How does a small helical protein grip a surface where greasy side chains lie among charges and a loop offers its backbone? That is the chemical problem posed by this site on HoxE, a putative bidirectional hydrogenase complex protein from Bacillota. The site joins the N-terminal segment of the chain shown to neighboring helices.

Target sequence, possibly one domain of the protein: MSFCYKLDKDKFDEFSNYLDTMKGVKGAVMPALQKCQNLFSYIPEAVVDLMALKLGVSSSEIYGVATFYSQFSLKAKGEHEICVCLGTACYVNGSDRILKSLSDKLGVEVGDTSEDGKITLTEARCVGECGKSPVVMIDGDEFRENVELSDIDDIINKLRKVG

Starting 69-residue minibinder: PSLLERLKAMSDEELLELAKKYGEERIFRMAYDGLKAEYKGKYTVKELEDVIEIMFRAQDLLEEWRKRN

All structures and changes in binding here come from computer prediction, with nothing measured experimentally. The binder meets the target through helices 3 and 4 and the loop between them. Each variant is built from and compared with the baseline, the best design so far. Residues belong to the binder unless marked as the target's.

Problem 1. A variant combines E24W and E25M in helix 3 with V45D and L48K in helix 4. Originally, E24 has no steady partner, E25 touches target S2, V45 rests on target L53 and K54, and L48 on target D49 and L50. What happens to predicted affinity?

Solution. It is far lower, and the starting design remains the baseline. The variant cannot be placed reliably on the target. Putting charges against the target's leucines is a plausible cause, although no substitution is tested alone.

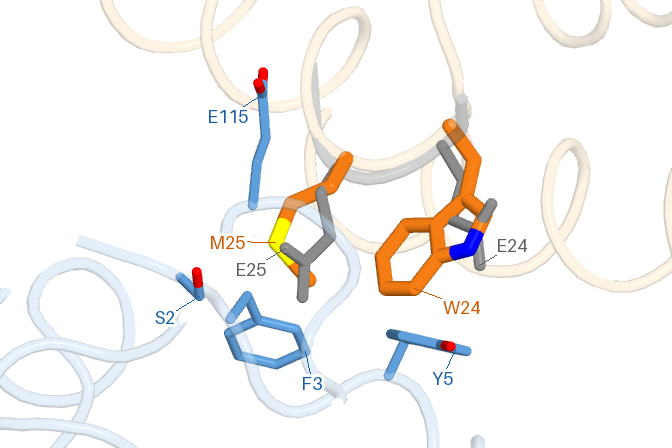
E25M and E24W, overlaid on the earlier pose near target S2, F3, Y5 and E115, with old side chains gray, new ones orange and target residues blue. Here and below, any dashes link polar atoms that lie close in one sampled model; the text goes by what most predictions agree on, which may be fewer bonds.

Problem 2. Consider E24F, L48V, F56W and Q59I. Neither E24 nor Q59 holds a steady contact. L48 meets target D49 and L50, while F56, in helix 4, lies against target F3, D8, K9 and F12. How does this variant compare?

Solution. It gives a predicted loss and is set aside. F24 reaches target Y5, and W56 hydrogen-bonds to the target L7 backbone while still touching target K9 and F12. However, V48 only grazes the surface, and the salt bridge from E49 to target K54 disappears. These losses may outweigh the additions.

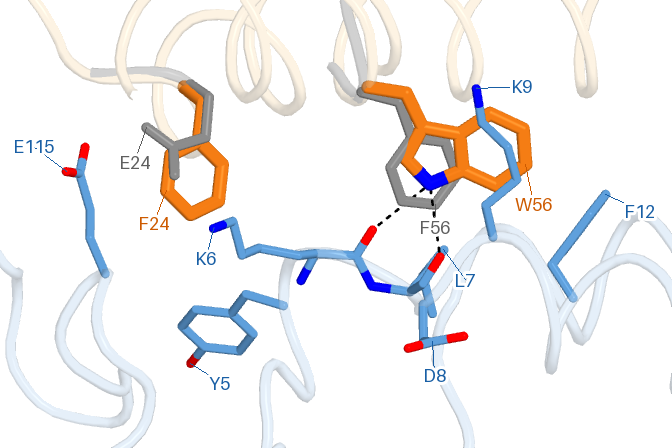
F56W and E24F near target Y5, L7, K9 and F12, with the old binder overlaid on the new pose.

Problem 3. E24F and Q59I, at positions without steady contacts, now accompany I52W and F56D. In helix 4, both I52 and F56 touch target F3 and F12. What is the expected effect?

Solution. A large predicted loss leaves the baseline in place. No dependable bound structure emerges. Aspartate probably suits the target's aromatic patch poorly, and tryptophan may crowd the space that isoleucine fills, but their effects cannot be separated.

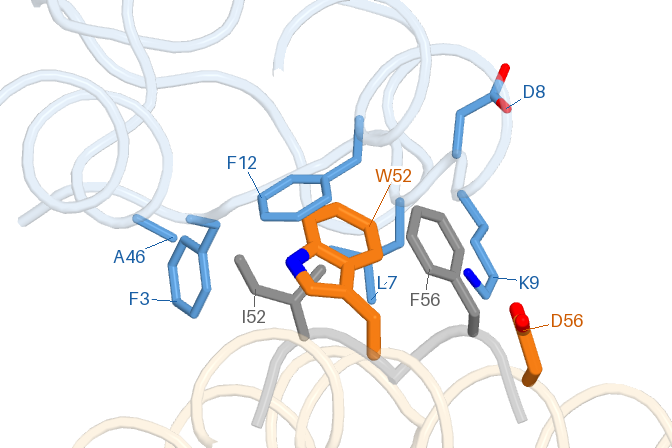
I52W and F56D beside target F3, L7, K9 and F12.

Problem 4. Loop residue Y43 hydrogen-bonds to target D49 and leans on target L53. What does Y43R do?

Solution. Predicted affinity is lower, so tyrosine stays. R43 forms a salt bridge with target D49 but gives up the packing against target L53. Tyrosine seems to serve both neighbors at once, offering a hydroxyl to the acid and a ring to the leucine, a combination that the charge pair does not replace.

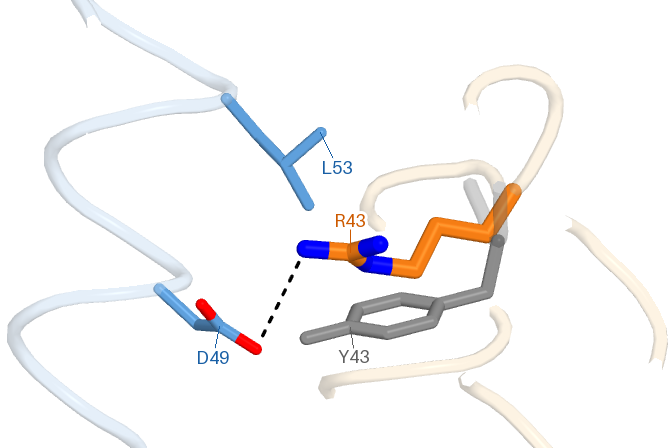
Y43R beside target D49 and L53.

Problem 5. Y43R is combined with L48E, I52L and F56A. Between them, Y43 and L48 cover target D49, L50 and L53, while I52 and F56 share target F3 and F12. How does the combination fare?

Solution. The predicted loss is large, and nothing is carried forward. Without a trustworthy pose, the explanation rests on chemistry: E48 could repel target D49, and alanine at 56 removes a broad packing surface.

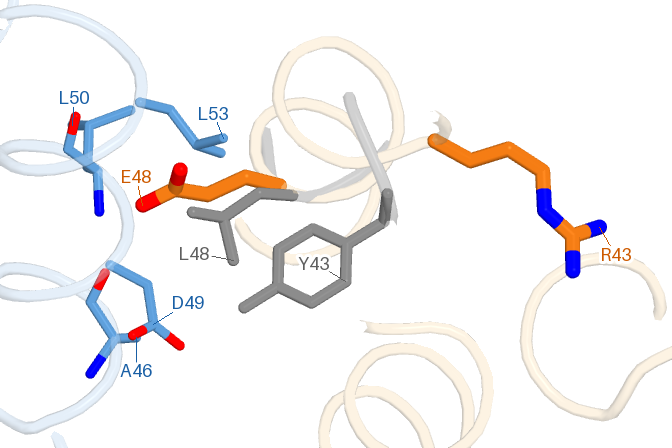
L48E and Y43R, overlaid on the earlier pose near target A46, D49, L50 and L53.

Problem 6. V45, early in helix 4, sits against target L53 and K54. What follows from V45A?

Solution. A large predicted gain makes this variant the baseline. A45 retains both contacts, and E49 now also touches target L50. Alanine favors helices more than branched valine does, and its smaller size may let helix 4 settle more comfortably. The modest change in contacts does not fully explain so large an effect.

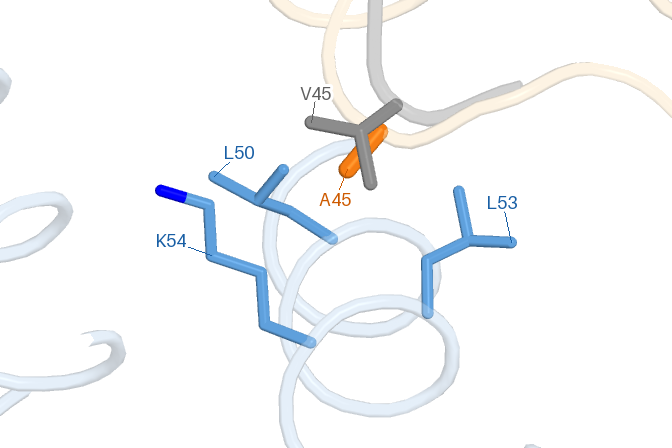
V45A beside target L50, L53 and K54.

Problem 7. K20, in helix 2, has no steady contact with the target. Does K20R change predicted affinity?

Solution. It stays about the same, and the substitution is not kept. R20 also finds no partner, as might be expected of a charge-preserving exchange away from the interface.

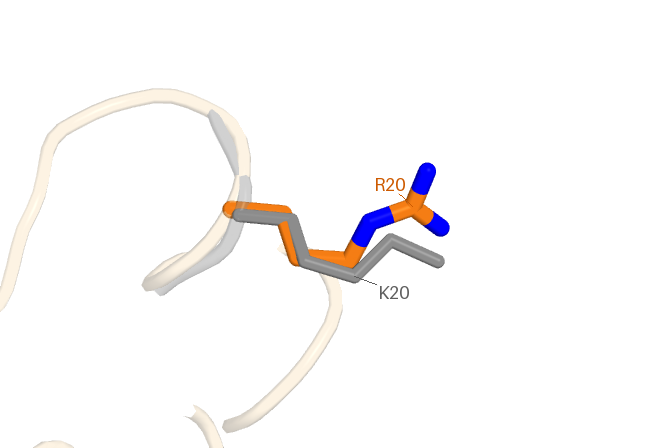
K20R, with no target residue close enough to draw.

Problem 8. Take F28W, Y43G, L48H and F56W together. In the baseline, F28 of helix 3 touches target A46, Y43 and L48 both contact target D49 and L53, and F56 meets target D8, K9 and F12. What results?

Solution. Predicted affinity is far lower, and the baseline holds. W28 adds contacts with target F3 and E45, and W56 bonds to the target L7 backbone. Yet G43 scarcely reaches target L53, H48 keeps only target D49, and the salt bridges from K36 to target E45 and from E53 to target K9 vanish. Uncovering the target's leucines likely contributes.

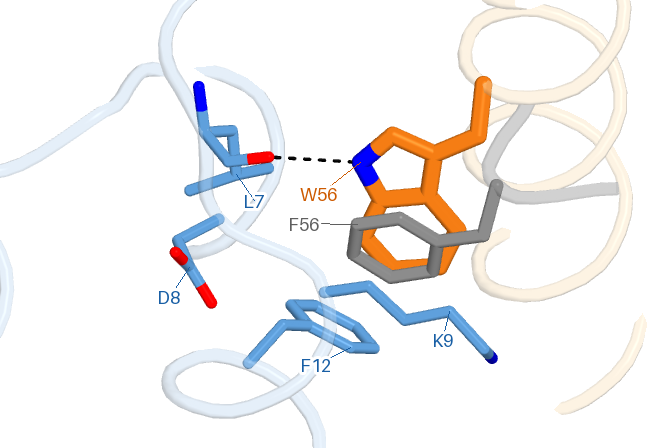
F56W beside target L7, D8, K9 and F12.

Problem 9. K42 neighbors Y43 in the loop but has no lasting target contact. What comes of K42R?

Solution. There is no appreciable predicted change, so K42 remains. Arginine likewise makes no steady contact, suggesting that being next to an interface residue is not enough to involve a side chain.

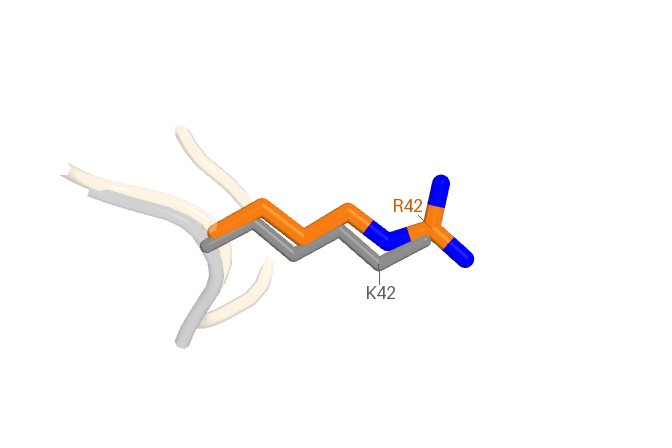
K42R, with no target residue within drawing range.

Problem 10. Y32, in helix 3, lies against target E45 and A46 and hydrogen-bonds to target D49. How does Y32H compare?

Solution. It brings a large predicted loss and is dropped. H32 keeps the hydrogen bond and the contact with target E45, but loses target A46, which I52 now touches. Tyrosine's larger ring and longer reach probably allow packing and hydrogen bonding together in a way that histidine cannot match.

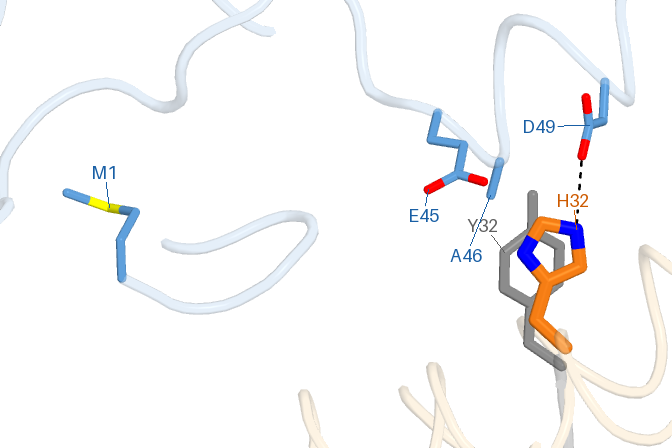
Y32H beside target M1, E45, A46 and D49.

Problem 11. A37, also in helix 3, has no steady target partner. What is expected from A37E?

Solution. Predicted affinity is essentially level, and the baseline stands. E37 makes no lasting contact. A salt bridge appears elsewhere, between E63 and target K6, without evident benefit, perhaps because water competes well for exposed charges.

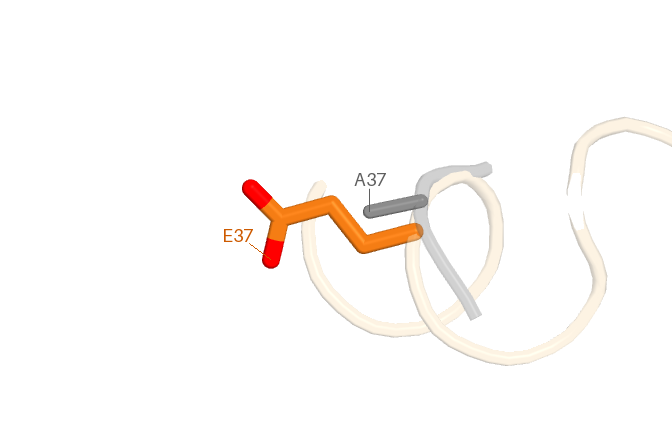
A37E, with no target residue near enough to show.

Problem 12. A variant carries E25R, K36E, I52M and F56W. Beforehand, E25 bonds to the target F3 backbone, K36 pairs with target E45, I52 touches target F12, and F56 meets target D8, K9 and F12. Where does predicted affinity land?

Solution. It is lower, so none of these is retained. R25 rests on target Y5 without the backbone bond, and E36 has no partner. M52 touches target L7 and F12, while W56 again bonds to the target L7 backbone. The charge reversals plausibly cost more than these contacts return.

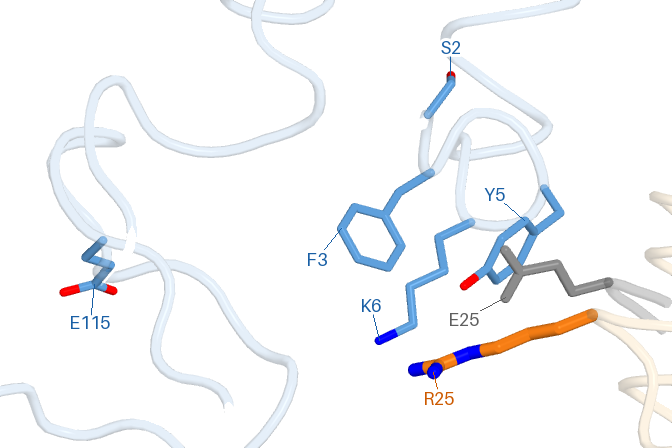
E25R near target S2, F3, Y5, K6 and E115.

Problem 13. L3R lies in helix 1, K40G in the loop, and Q59R and D60E in helix 4. None of the original residues contacts the target steadily. What do they do together?

Solution. The result is a predicted gain, and all four join V45A in the baseline. Only R59 engages the target, hydrogen-bonding to the backbone of target C4 and L7. Arginine's long side chain and multiple donors suit the carbonyls of a loop, making it the likeliest contributor, though this variant does not isolate it.

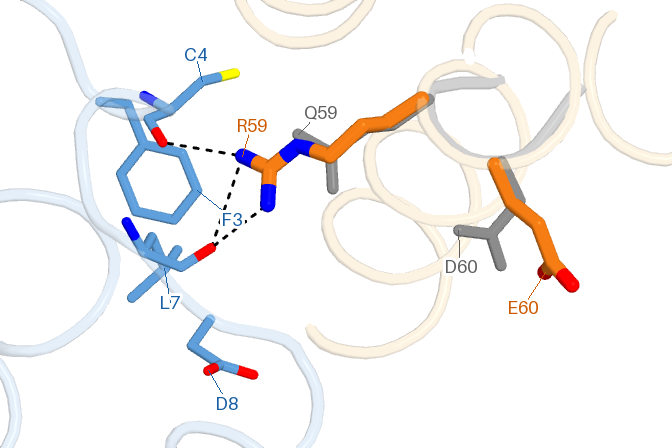
Q59R and D60E near target F3, C4, L7 and D8.

Problem 14. F28 now touches target F3 and A46. What is the effect of F28V?

Solution. Predicted affinity falls, and phenylalanine is kept. V28 reaches only target F3. R29 and Y32 also pick up that residue, but Y32 loses its packing against target E45 and A46, and K36 loses its bridge to target E45. The ring at 28 may therefore help position helix 3 across the site.

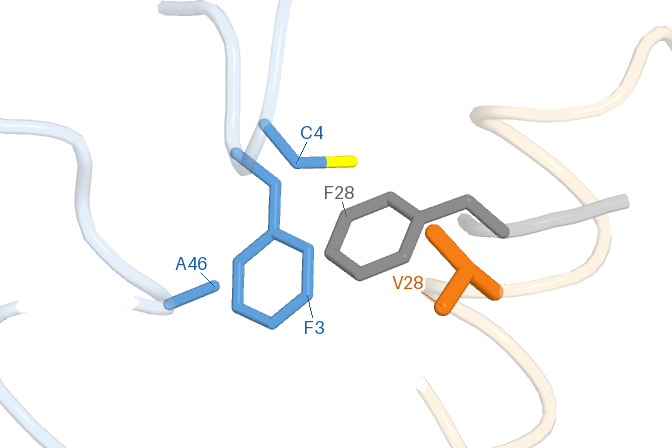
V28 from the F28V substitution beside target F3, C4 and A46.

Problem 15. Consider E25N, Y43F, A45V and R59Q. E25 hydrogen-bonds to target S2 and the backbone of target F3 and C4, Y43 to target D49, and R59 to the backbone of target C4 and L7. A45 touches target L53 and K54. How does this variant fare?

Solution. It shows a large predicted loss, leaving the baseline unchanged. N25 touches target F3 and Y5, and F43 touches target D49 and L53, both without hydrogen bonds. Q59 has no steady contact. V45 keeps alanine's partners but reverses an earlier predicted gain. The missing bonds and the restored valine probably share responsibility.

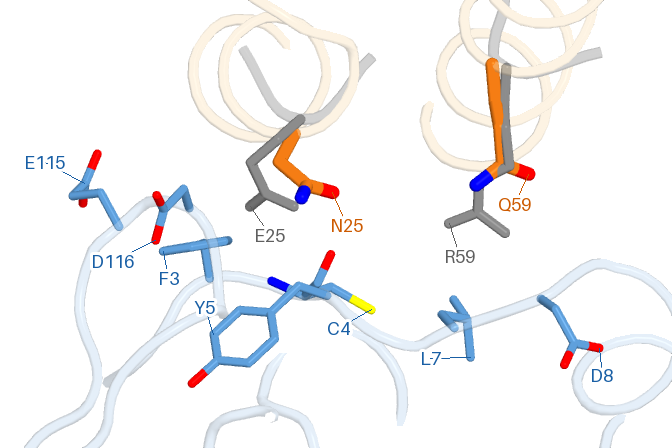
E25N and R59Q near target F3, C4, Y5 and L7.

Problem 16. E53, in helix 4, forms a salt bridge with target K9 but lies near the like charge of target D13. What does E53N do?

Solution. Predicted affinity hardly moves, and E53 stays. N53 hydrogen-bonds to target K9. Giving up a charge attraction while relieving a repulsion could leave the balance even.

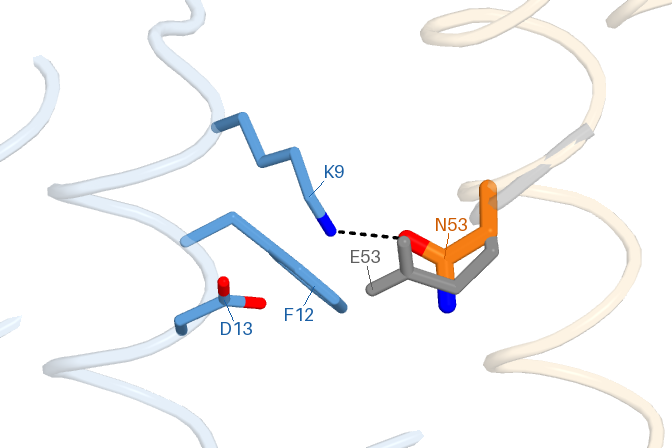
E53N beside target K9, F12 and D13.

Problem 17. E53R reverses the charge of that same residue between target K9 and D13. What follows?

Solution. The prediction is again about even, and the baseline is retained. R53 pairs with target D13 and lies against target F12. With both charges nearby, acidic, neutral and basic side chains can apparently each find a partner.

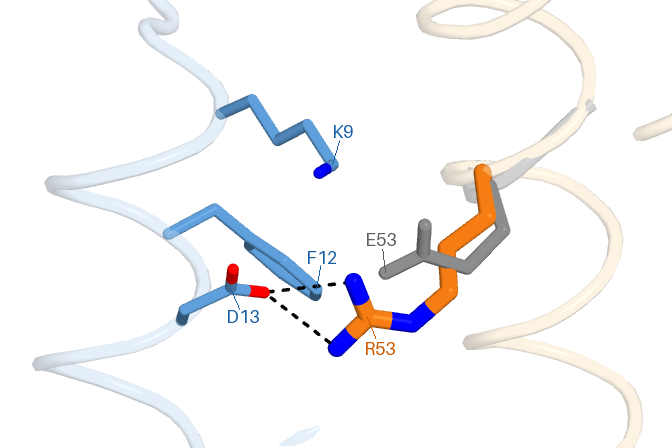
E53R beside target K9, F12 and D13.

The best design overall is the variant from Problem 13, carrying L3R, K40G, V45A, Q59R and D60E. Its modelled interface is confident, and its predicted affinity is far higher than that of the starting design.

Final sequence: PSRLERLKAMSDEELLELAKKYGEERIFRMAYDGLKAEYGGKYTAKELEDVIEIMFRARELLEEWRKRN

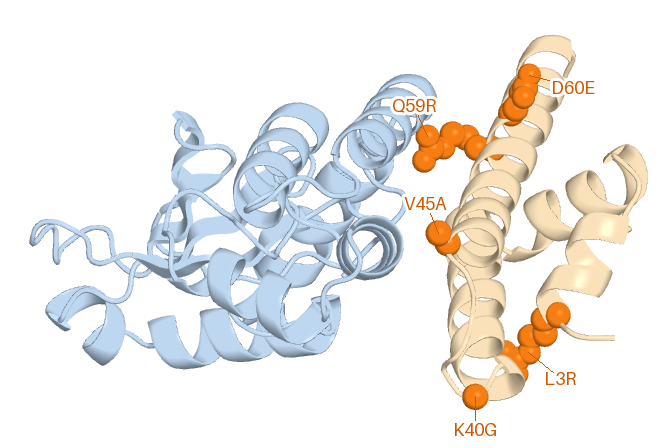
The final complex, with the target pale blue, the binder pale orange and side chains that differ from the start as orange spheres.

The predictions favor a binder that covers the target's hydrophobic patches while satisfying the polar groups beside them. Single substitutions give the firmest guidance: phenylalanine at 28 to span target F3 and A46, tyrosines at 32 and 43 to combine packing with hydrogen bonds to target D49, and a small alanine at 45 against target L53 and K54.

Combined substitutions suggest, less certainly, leucine at 48 for target L50 and L53, hydrophobic I52 and F56 around target F12, a positive K36 facing target E45, and E25 and R59 to hold the target's N-terminal backbone. Positions 20, 37, 42 and 53 tolerate the replacements tried. The predictions argue against putting charges into the hydrophobic contacts, shrinking the aromatic side chains, or giving up established packing for a new salt bridge.